Mutating a minibinder against a Rhodocyclales SRPBCC domain-containing protein

The target is an SRPBCC domain-containing protein from Rhodocyclales.

Target sequence: MDDTVDTGVLQMELRRVFAHPRERVFDAWTREEALMAWMGPSESIVAGPVSMDFREGGNYRICFVEAGEPDKWVQGTYLTIRRPERLMFTWSWSAPVPDAGTETTVIVDFSEVPEGTLVHLRHLRFATQAVCDMHAAGWAGTFDKLARRLDDGRC

Starting binder sequence: GRLVKVTITIKIRPEINKDGTPAILAASTVEKGNTEITKYFNFQNPDLESEDVFKYILKSGGYSEEIIQEAIKMVSDFKNAKFEIEAPEN

In silico complex, binder last:
């Protein structure tokens, strides 16, 4: 449809196929215990606690925990929930994470493909390139973790 | 074995920001296994050379200086590049 690149937009995209039905992949995003199982860029960075009011206009908050490091908090608001095909929410870190207070936007689209589910994540409105780069790497690792948890039946 | 094929596409072009200031817009797409990652870059210094933008983008992807120098040799047009490397799976 619209294939434009906006001037001044710092963003990243990630496309990945998961070998699972679309509803299963979507529903991994919809429950606190599911997010705790897979959200985080590596096995050594674990989400918990997670609180979520999973509805349009509802708020969420996620703590990321890594041994020997301070806890890091992200929060936001669900903007669009269209099960099983689209999830859109805001994403803002708390201090002292770099660019804390900057409100970014995440859009996740879920499409059926012969091999399972194509997930297309877009993360928009970063304030700095360094933070955008960190999120590109972080989401890639997070999706690896999601794939493992789906494969193992752990979310 | 821990090397995988990675296909990298880099596009670089001049741009005018909404406020009228000149900039350079770029994108990189990295295809690795069943994952495709695209990053978008907006450089506020319009006088950057395309080779320097190309190198910056690869460095942001975590590639070693050796790999970056090999990539430079593979490419005839830094503004519209597509090339393949072998890199560690992680």
């Amino acid at each position: 449809m619209d294939d434009t690149v906006d001037t001044g937009v710092l963003q990243m995209e990630l496309r990945r196929v998961f070998a699972h039905p679309r509803e299963r992949v979507f529903d991994a995003w919809t429950r606190e215990e599911a997010l705790m199982a897979w959200m985080g860029p590596s096995e050594s960075i674990v989400a918990g606690p997670v609180s979520m009011d999973f509805r349009e206009g509802g708020n969420y908050r996620i703590c990321f925990v890594e041994a020997g490091e301070p806890d890091k908090w992200v929060q936001g608001t669900y903007l669009t929930i269209r099960r099983p095909e689209r999830l859109m929410f805001t994403w803002s870190w708390s201090a002292p994470v770099p660019d804390a207070g900057t409100e970014t936007t995440v859009i996740v689209d879920f499409s059926e493909v012969p091999e399972g589910t194509l997930v297309h994540l877009r993360h928009l409105r970063f304030a700095t390139q360094a933070v955008c780069d960190m999120h590109a790497a972080g989401w890639a690792g997070t999706f690896d973790k999601l794939a493992r948890r789906l494969d193992d039946g752990r979310c | 074995g821990r090397l995988v094929k990675v296909t990298i596409t880099i596009k670089i072009r001049p741009e005018i920001n909404k406020d009228g200031t000149p900039a350079i817009l770029a994108a990189s797409t990295v295809e690795k296994g069943n994952t495709e990652i695209t990053k978008y870059f907006n450089f506020q210094n319009p006088d950057l050379e395309s080779e320097d933008v190309f190198k910056y983008i690869l460095k942001s992807g975590g590639y070693s200086e050796e790999i970056i120098q090999e990539a430079i040799k593979m490419v005839s047009d830094f503004k519209n590049a597509k090339f393949e490397i072998e890199a560690p799976e992680n």

All structures and binding outcomes here are computed predictions, untested by experiment.

Problem. The starting binder is our baseline. Its E15, on strand 1, grazes target T7. Its Y40, on strand 3, pairs backbones with target Q11, rests against Q11 and E13, and hydrogen-bonds to E13. What is E15V/Y40N likely to do to binding?

Solution. Likely diminish it, so the baseline stays. V15 has no lasting target contact, and N40 keeps only the packing against target Q11. Asparagine is a poor strand former and may loosen the pairing between the chains, though either mutation could be responsible.

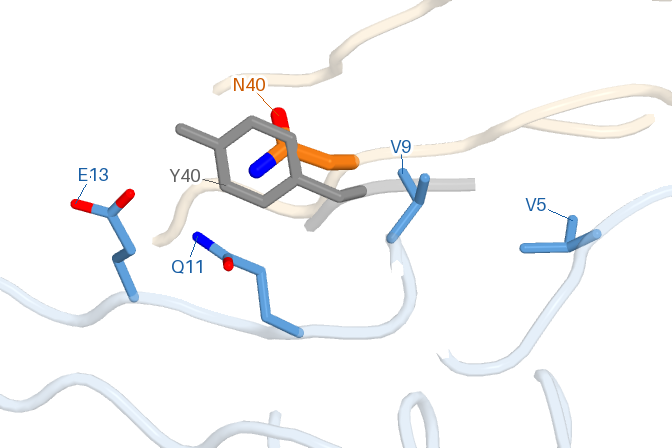
Y40N with the old side chain in gray, the new one in orange, and target V5, V9, Q11 and E13 in blue. Here and below, any dashes link polar atoms that lie close in one sampled model; only those that persist from model to model count as bonds in the text.

Problem. Binder L25, on strand 2, lies against target V5, and binder T35, on strand 3, against target L14. Does the L25G/T35S mutant weaken or strengthen the predicted association?

Solution. It does neither, and is set aside. G25 loses steady contact, while S35 hydrogen-bonds to target R16. The binder shifts, and its N34 loses a hydrogen bond to the backbone of target V17. The new bond may offset these losses.

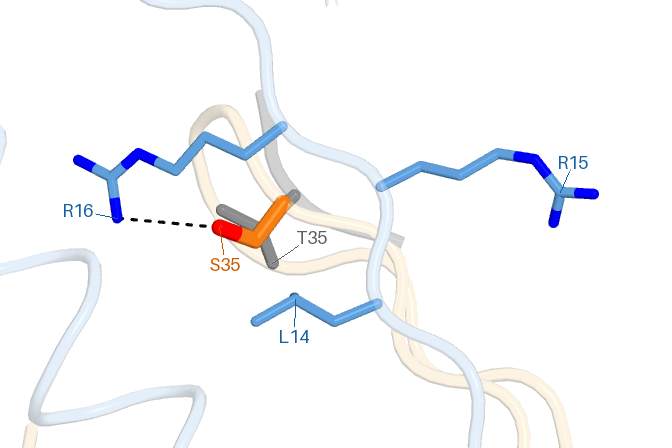
T35S beside target L14, R15 and R16.

Problem. Binder I37, on strand 3, sits against target L14. If I37Y were the only difference from the baseline, would predicted binding remain the same?

Solution. No, it would fall sharply, so I37 stays. The mutant cannot be placed reliably on the target, leaving no contacts to interpret. A plausible inference is that tyrosine is too bulky for a site that suits an aliphatic side chain.

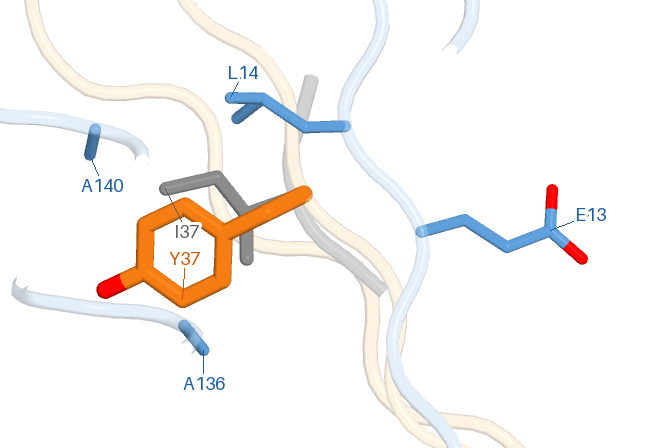
I37Y with target E13, L14, A136 and A140.

Problem. Binder S60, on helix 1, just reaches target D133. Evaluate S60K: better binder, worse binder, or equivalent?

Solution. Predicted to be equivalent, and not kept. K60 also only brushes D133, so a nearby opposite charge does not guarantee a salt bridge. Elsewhere, binder Y40 loses its backbone bond with target Q11, at no evident net cost.

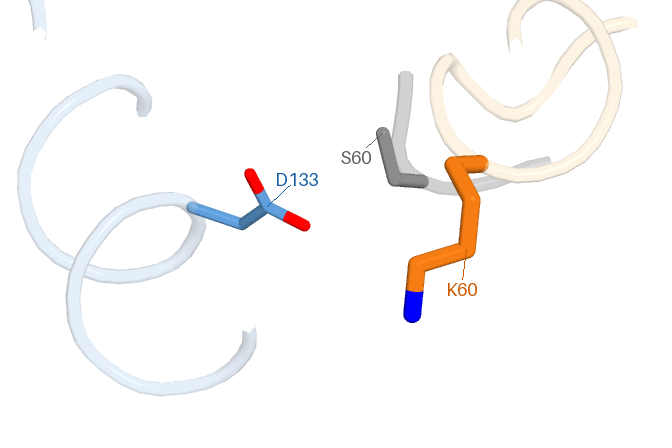
S60K near target D133.

Problem. Return to binder I37, against target L14, and binder Y40, which packs and hydrogen-bonds with target Q11 and E13. What is I37L/Y40T likely to do to binding?

Solution. Likely enhance it, and this mutant becomes the baseline. L37 touches target A136 as well as L14. T40 gives up target E13 but keeps the backbone pairing and packing with Q11. It adds another hydrogen bond to the Q11 backbone and one from its own backbone to target Q129. Leucine may fit better between the target's strand and helix, and beta-branched threonine suits a strand, but the credit belongs to the pair.

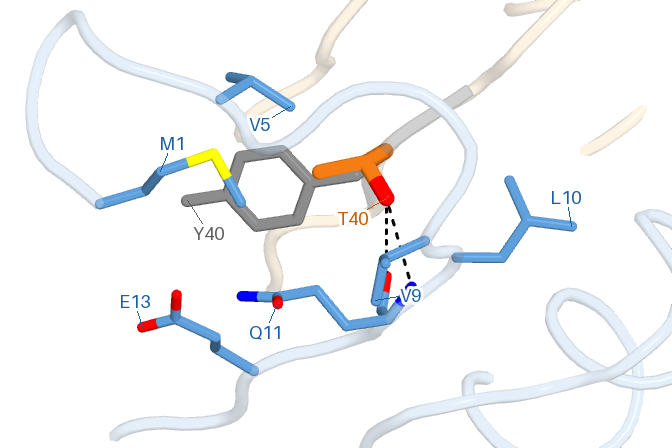
Y40T among target M1, V5, V9, L10, Q11 and E13.

Problem. Binder R13, on strand 1, has no consistent target partner, while binder N34, in a loop, hydrogen-bonds to the backbone of target V17. Does R13D/N34G weaken or strengthen the modelled association?

Solution. It weakens it, and the baseline stands. D13 also lacks a partner, and G34 only skims target R15, R16 and V17. The binder moves, bringing its L48 against target M1. Glycine may cost an anchor and loosen the loop. However, L25G/T35S loses the same bond without a net penalty, and the charge reversal at binder position 13 could also matter.

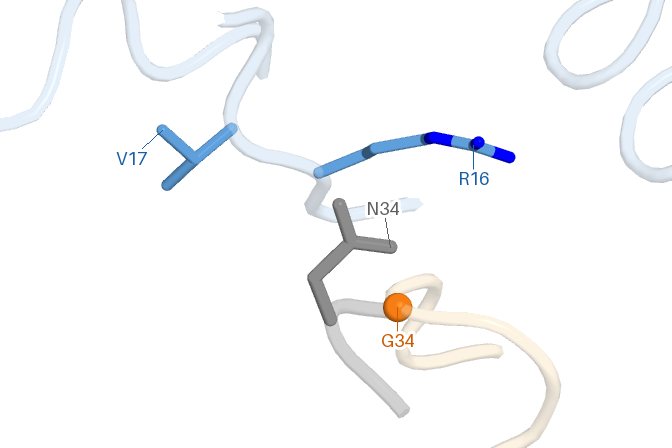
N34G next to target R16 and V17.

Problem. Binder F41, on strand 3, leans on Q129 in a target helix. With F41A as the only change to the baseline, would predicted binding remain the same?

Solution. No, it would drop greatly, so F41 stays. A41 hardly reaches Q129, and the binder settles differently. This single mutation suggests that the ring supplies packing that holds the binder in position. Even a polar residue such as glutamine offers a surface for a ring to cover.

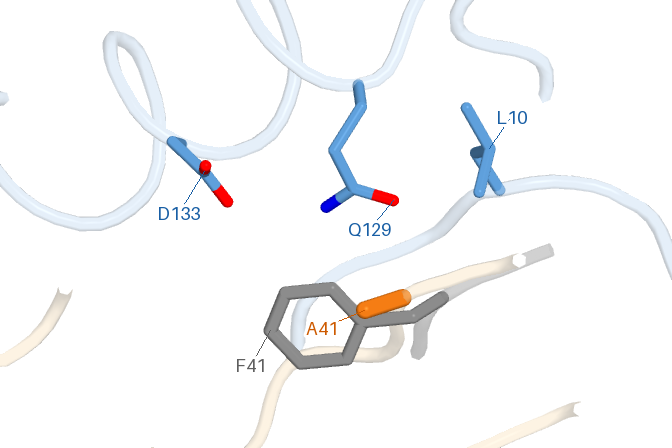
F41A with target L10, Q129 and D133.

Problem. Binder I16, on strand 1, lightly touches target T7, and binder F41 rests on target Q129. Is I16Q/F41Q a better binder, a worse binder, or equivalent?

Solution. A worse binder by prediction, and it is dropped. Q16 still grazes T7, Q41 still lies against Q129, and binder T40 gains a hydrogen bond to the backbone of target V9. These contacts do not explain the decline. Perhaps glutamine replaces the ring's broad face poorly, or losing isoleucine unsettles the binder's fold.

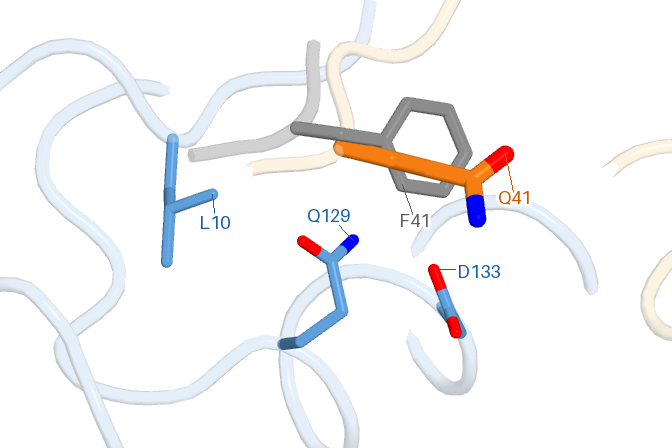
F41Q with target L10, Q129 and D133.

Problem. In the baseline, binder N17 on strand 1 makes slight contact with target T7, and binder L37 nestles against target L14 and A136. What is N17M/L37F likely to do to binding?

Solution. Likely diminish it severely, so neither mutation is kept. M17 brushes target T7 and G8. F37 keeps target L14 but trades A136 for A140, and binder T35 comes against target R16. The mutations are not separated here, but together with I37Y the result suggests that an aromatic ring fits position 37 poorly, even without a hydroxyl.

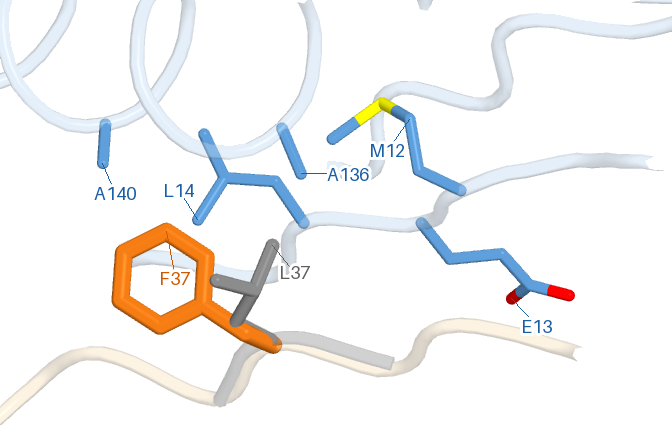
L37F among target M12, E13, L14, A136 and A140.

Problem. Binder E15, on strand 1, now lies against target T7. Does E15Y weaken or strengthen the predicted association?

Solution. It strengthens it, and E15Y joins I37L/Y40T in the baseline. Y15 hydrogen-bonds to target D6 and rests on target V9. Binder L25 and N42 also close against V9, and binder T40 bonds to its backbone. Tyrosine offers both a packing surface and a hydrogen-bonding group, which may help settle the target's N-terminal stretch. Removing a negative charge near D6 could help too, though the earlier E15V/Y40N mutant gives no clean test of that.

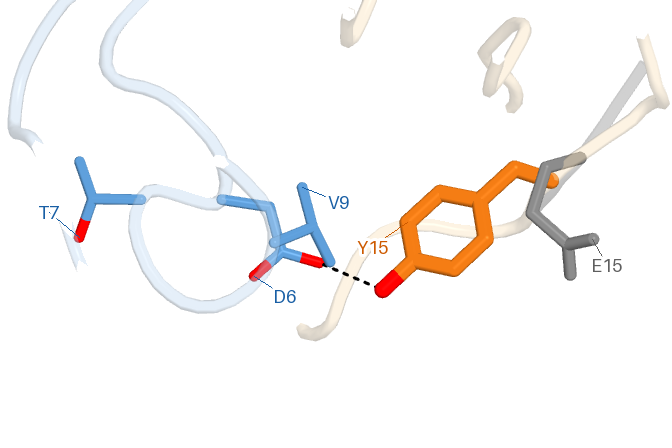
E15Y beside target D6, T7 and V9.

Problem. Binder K18, in a loop, sits near target R125, another positive residue, and binder F41 covers target Q129. If K18R/F41Q were the only difference from the baseline, would predicted binding remain the same?

Solution. No, it would decrease, and the baseline holds. R18 has no stable target contact, Q41 stays against Q129, and binder K39 picks up target M12. The contacts offer no clear cause. Both mutants containing F41Q fare worse, which points toward the missing ring without proving it.

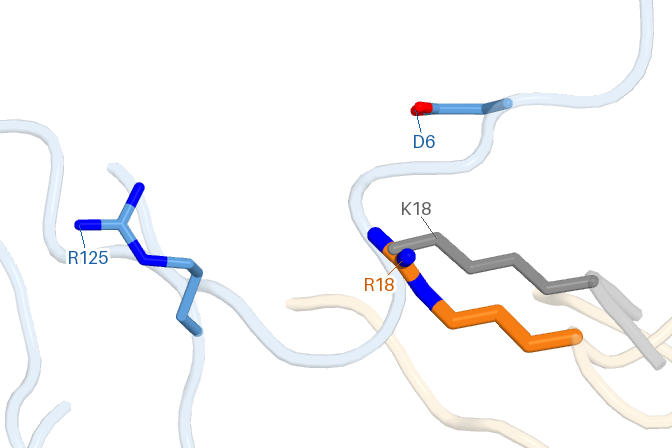
K18R with target D6 and R125.

Problem. Binder T21, on strand 2, makes no regular contact with the target, while binder L37 meets target L14 and A136. Evaluate T21M/L37R: better, worse, or equivalent?

Solution. Predicted to be much worse, and discarded. No dependable bound arrangement emerges. L37R is the likelier cause, since it puts a long, charged side chain against nonpolar residues, where shedding water is costly. A contribution from T21M cannot be excluded.

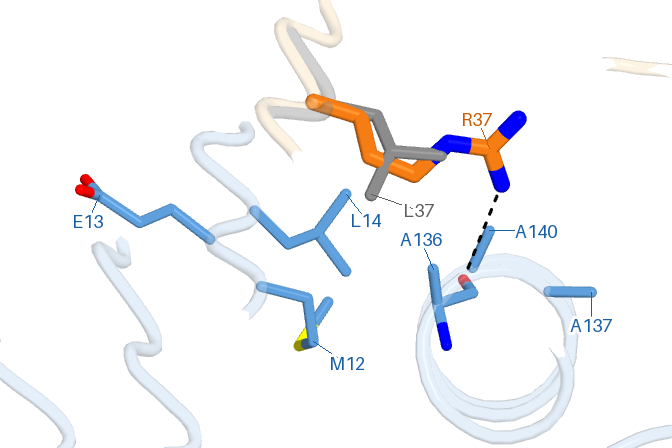
L37R among target M12, E13, L14, A136, A137 and A140.

Problem. Binder E86, on strand 4, has no persistent partner on the target. What is E86L likely to do to binding?

Solution. Likely nothing, so E86 remains. L86 finds no partner either. Added hydrophobic surface presumably offers little when there is no target surface for it to cover.

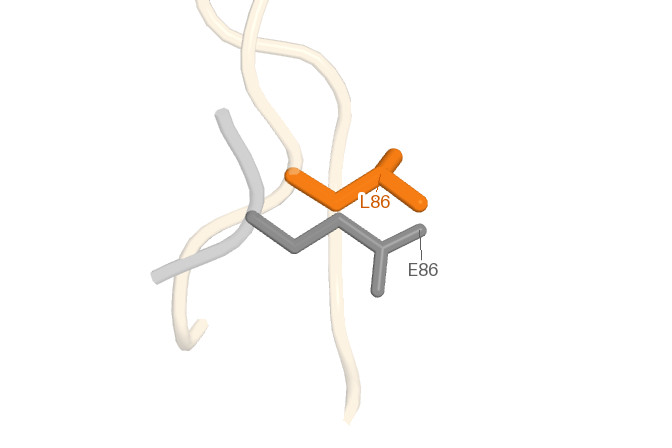
E86L, with no target residue close enough to be drawn.

Problem. Binder K18 lies near the like-charged target R125. Binder E36, on strand 3, engages target R15 through backbone pairing, packing and a salt bridge. Does K18Y/E36K weaken or strengthen the computed association?

Solution. It weakens it, and is not carried forward. Y18 glances off target D6, and binder K39 gains contact with target M12. K36 retains the backbone bond and packing with R15 but loses the salt bridge. Putting a positive charge beside that arginine probably costs more than removing one near R125 gains, although neither mutation is tested alone.

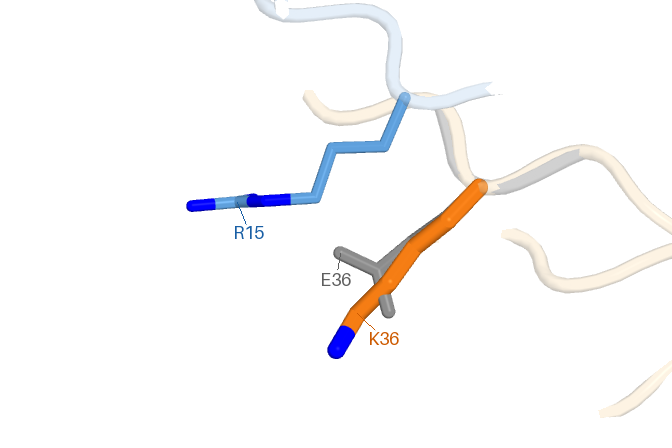
E36K beside target R15.

Problem. Consider binder F41 again, with its ring against target Q129. If F41L were the only change, would predicted binding remain the same?

Solution. No, it would decrease, so F41 is retained. L41 still lies against Q129, so the contact alone does not explain the result. Alanine, glutamine and leucine all appear in poorer mutants, suggesting that this site favors the size and flatness of the ring beyond simple hydrophobicity.

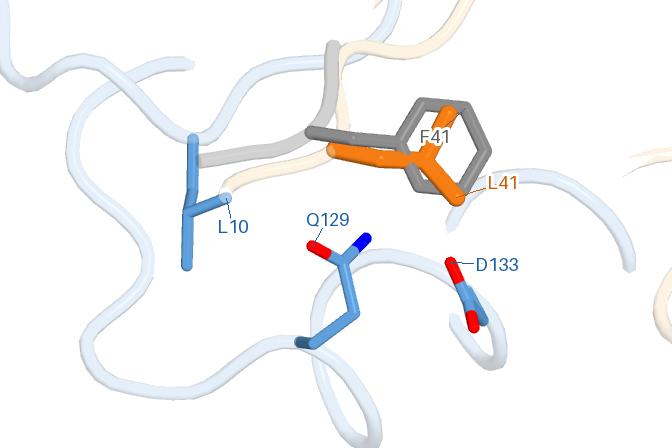
F41L with target L10, Q129 and D133.

The best design of the series carries E15Y/I37L/Y40T. It is predicted to bind far better than the starting binder, and its interface is modelled with confidence.

Final binder sequence: GRLVKVTITIKIRPYINKDGTPAILAASTVEKGNTELTKTFNFQNPDLESEDVFKYILKSGGYSEEIIQEAIKMVSDFKNAKFEIEAPEN

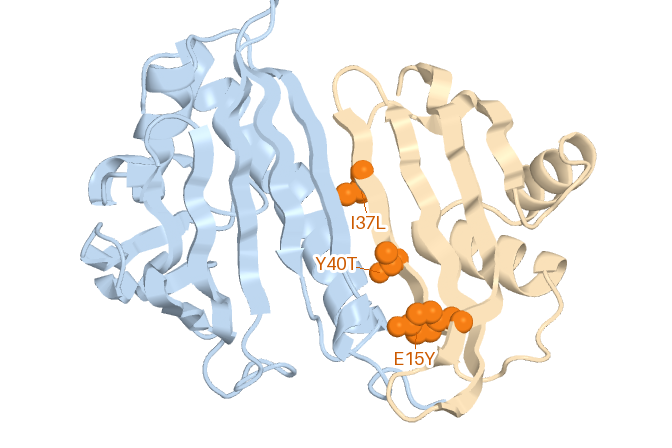
The whole final complex, with the target in pale blue, the binder in pale orange, and side chains that differ from the start as orange spheres.

What, then, does this target want? The predictions favor a binder whose strand 3 runs along a target strand, with binder E36, T38 and T40 pairing backbones with target R15, E13 and Q11. Between and beside these, binder L37, K39 and F41 reach toward the target helix. Position 37 does best with an aliphatic side chain against target L14 and A136, and leucine there is favored in combination with threonine at 40. Position 41 does best with phenylalanine against target Q129.

The favored design also matches charges, with binder E36 bridging to target R15 and binder K39 to target D133, though K39 is never varied. At one end of the interface, tyrosine at binder position 15 engages target D6 and V9. At the other, binder N34 bonds to the backbone of target V17.

The predictions argue against aromatic residues at binder position 37 and against giving up the ring at 41. On the weaker evidence of double mutants, they also discourage arginine at 37, lysine at 36, asparagine at 40 and glycine at 34. Mutations at the fringe or away from the interface, such as S60K and E86L, leave predicted binding about where it is.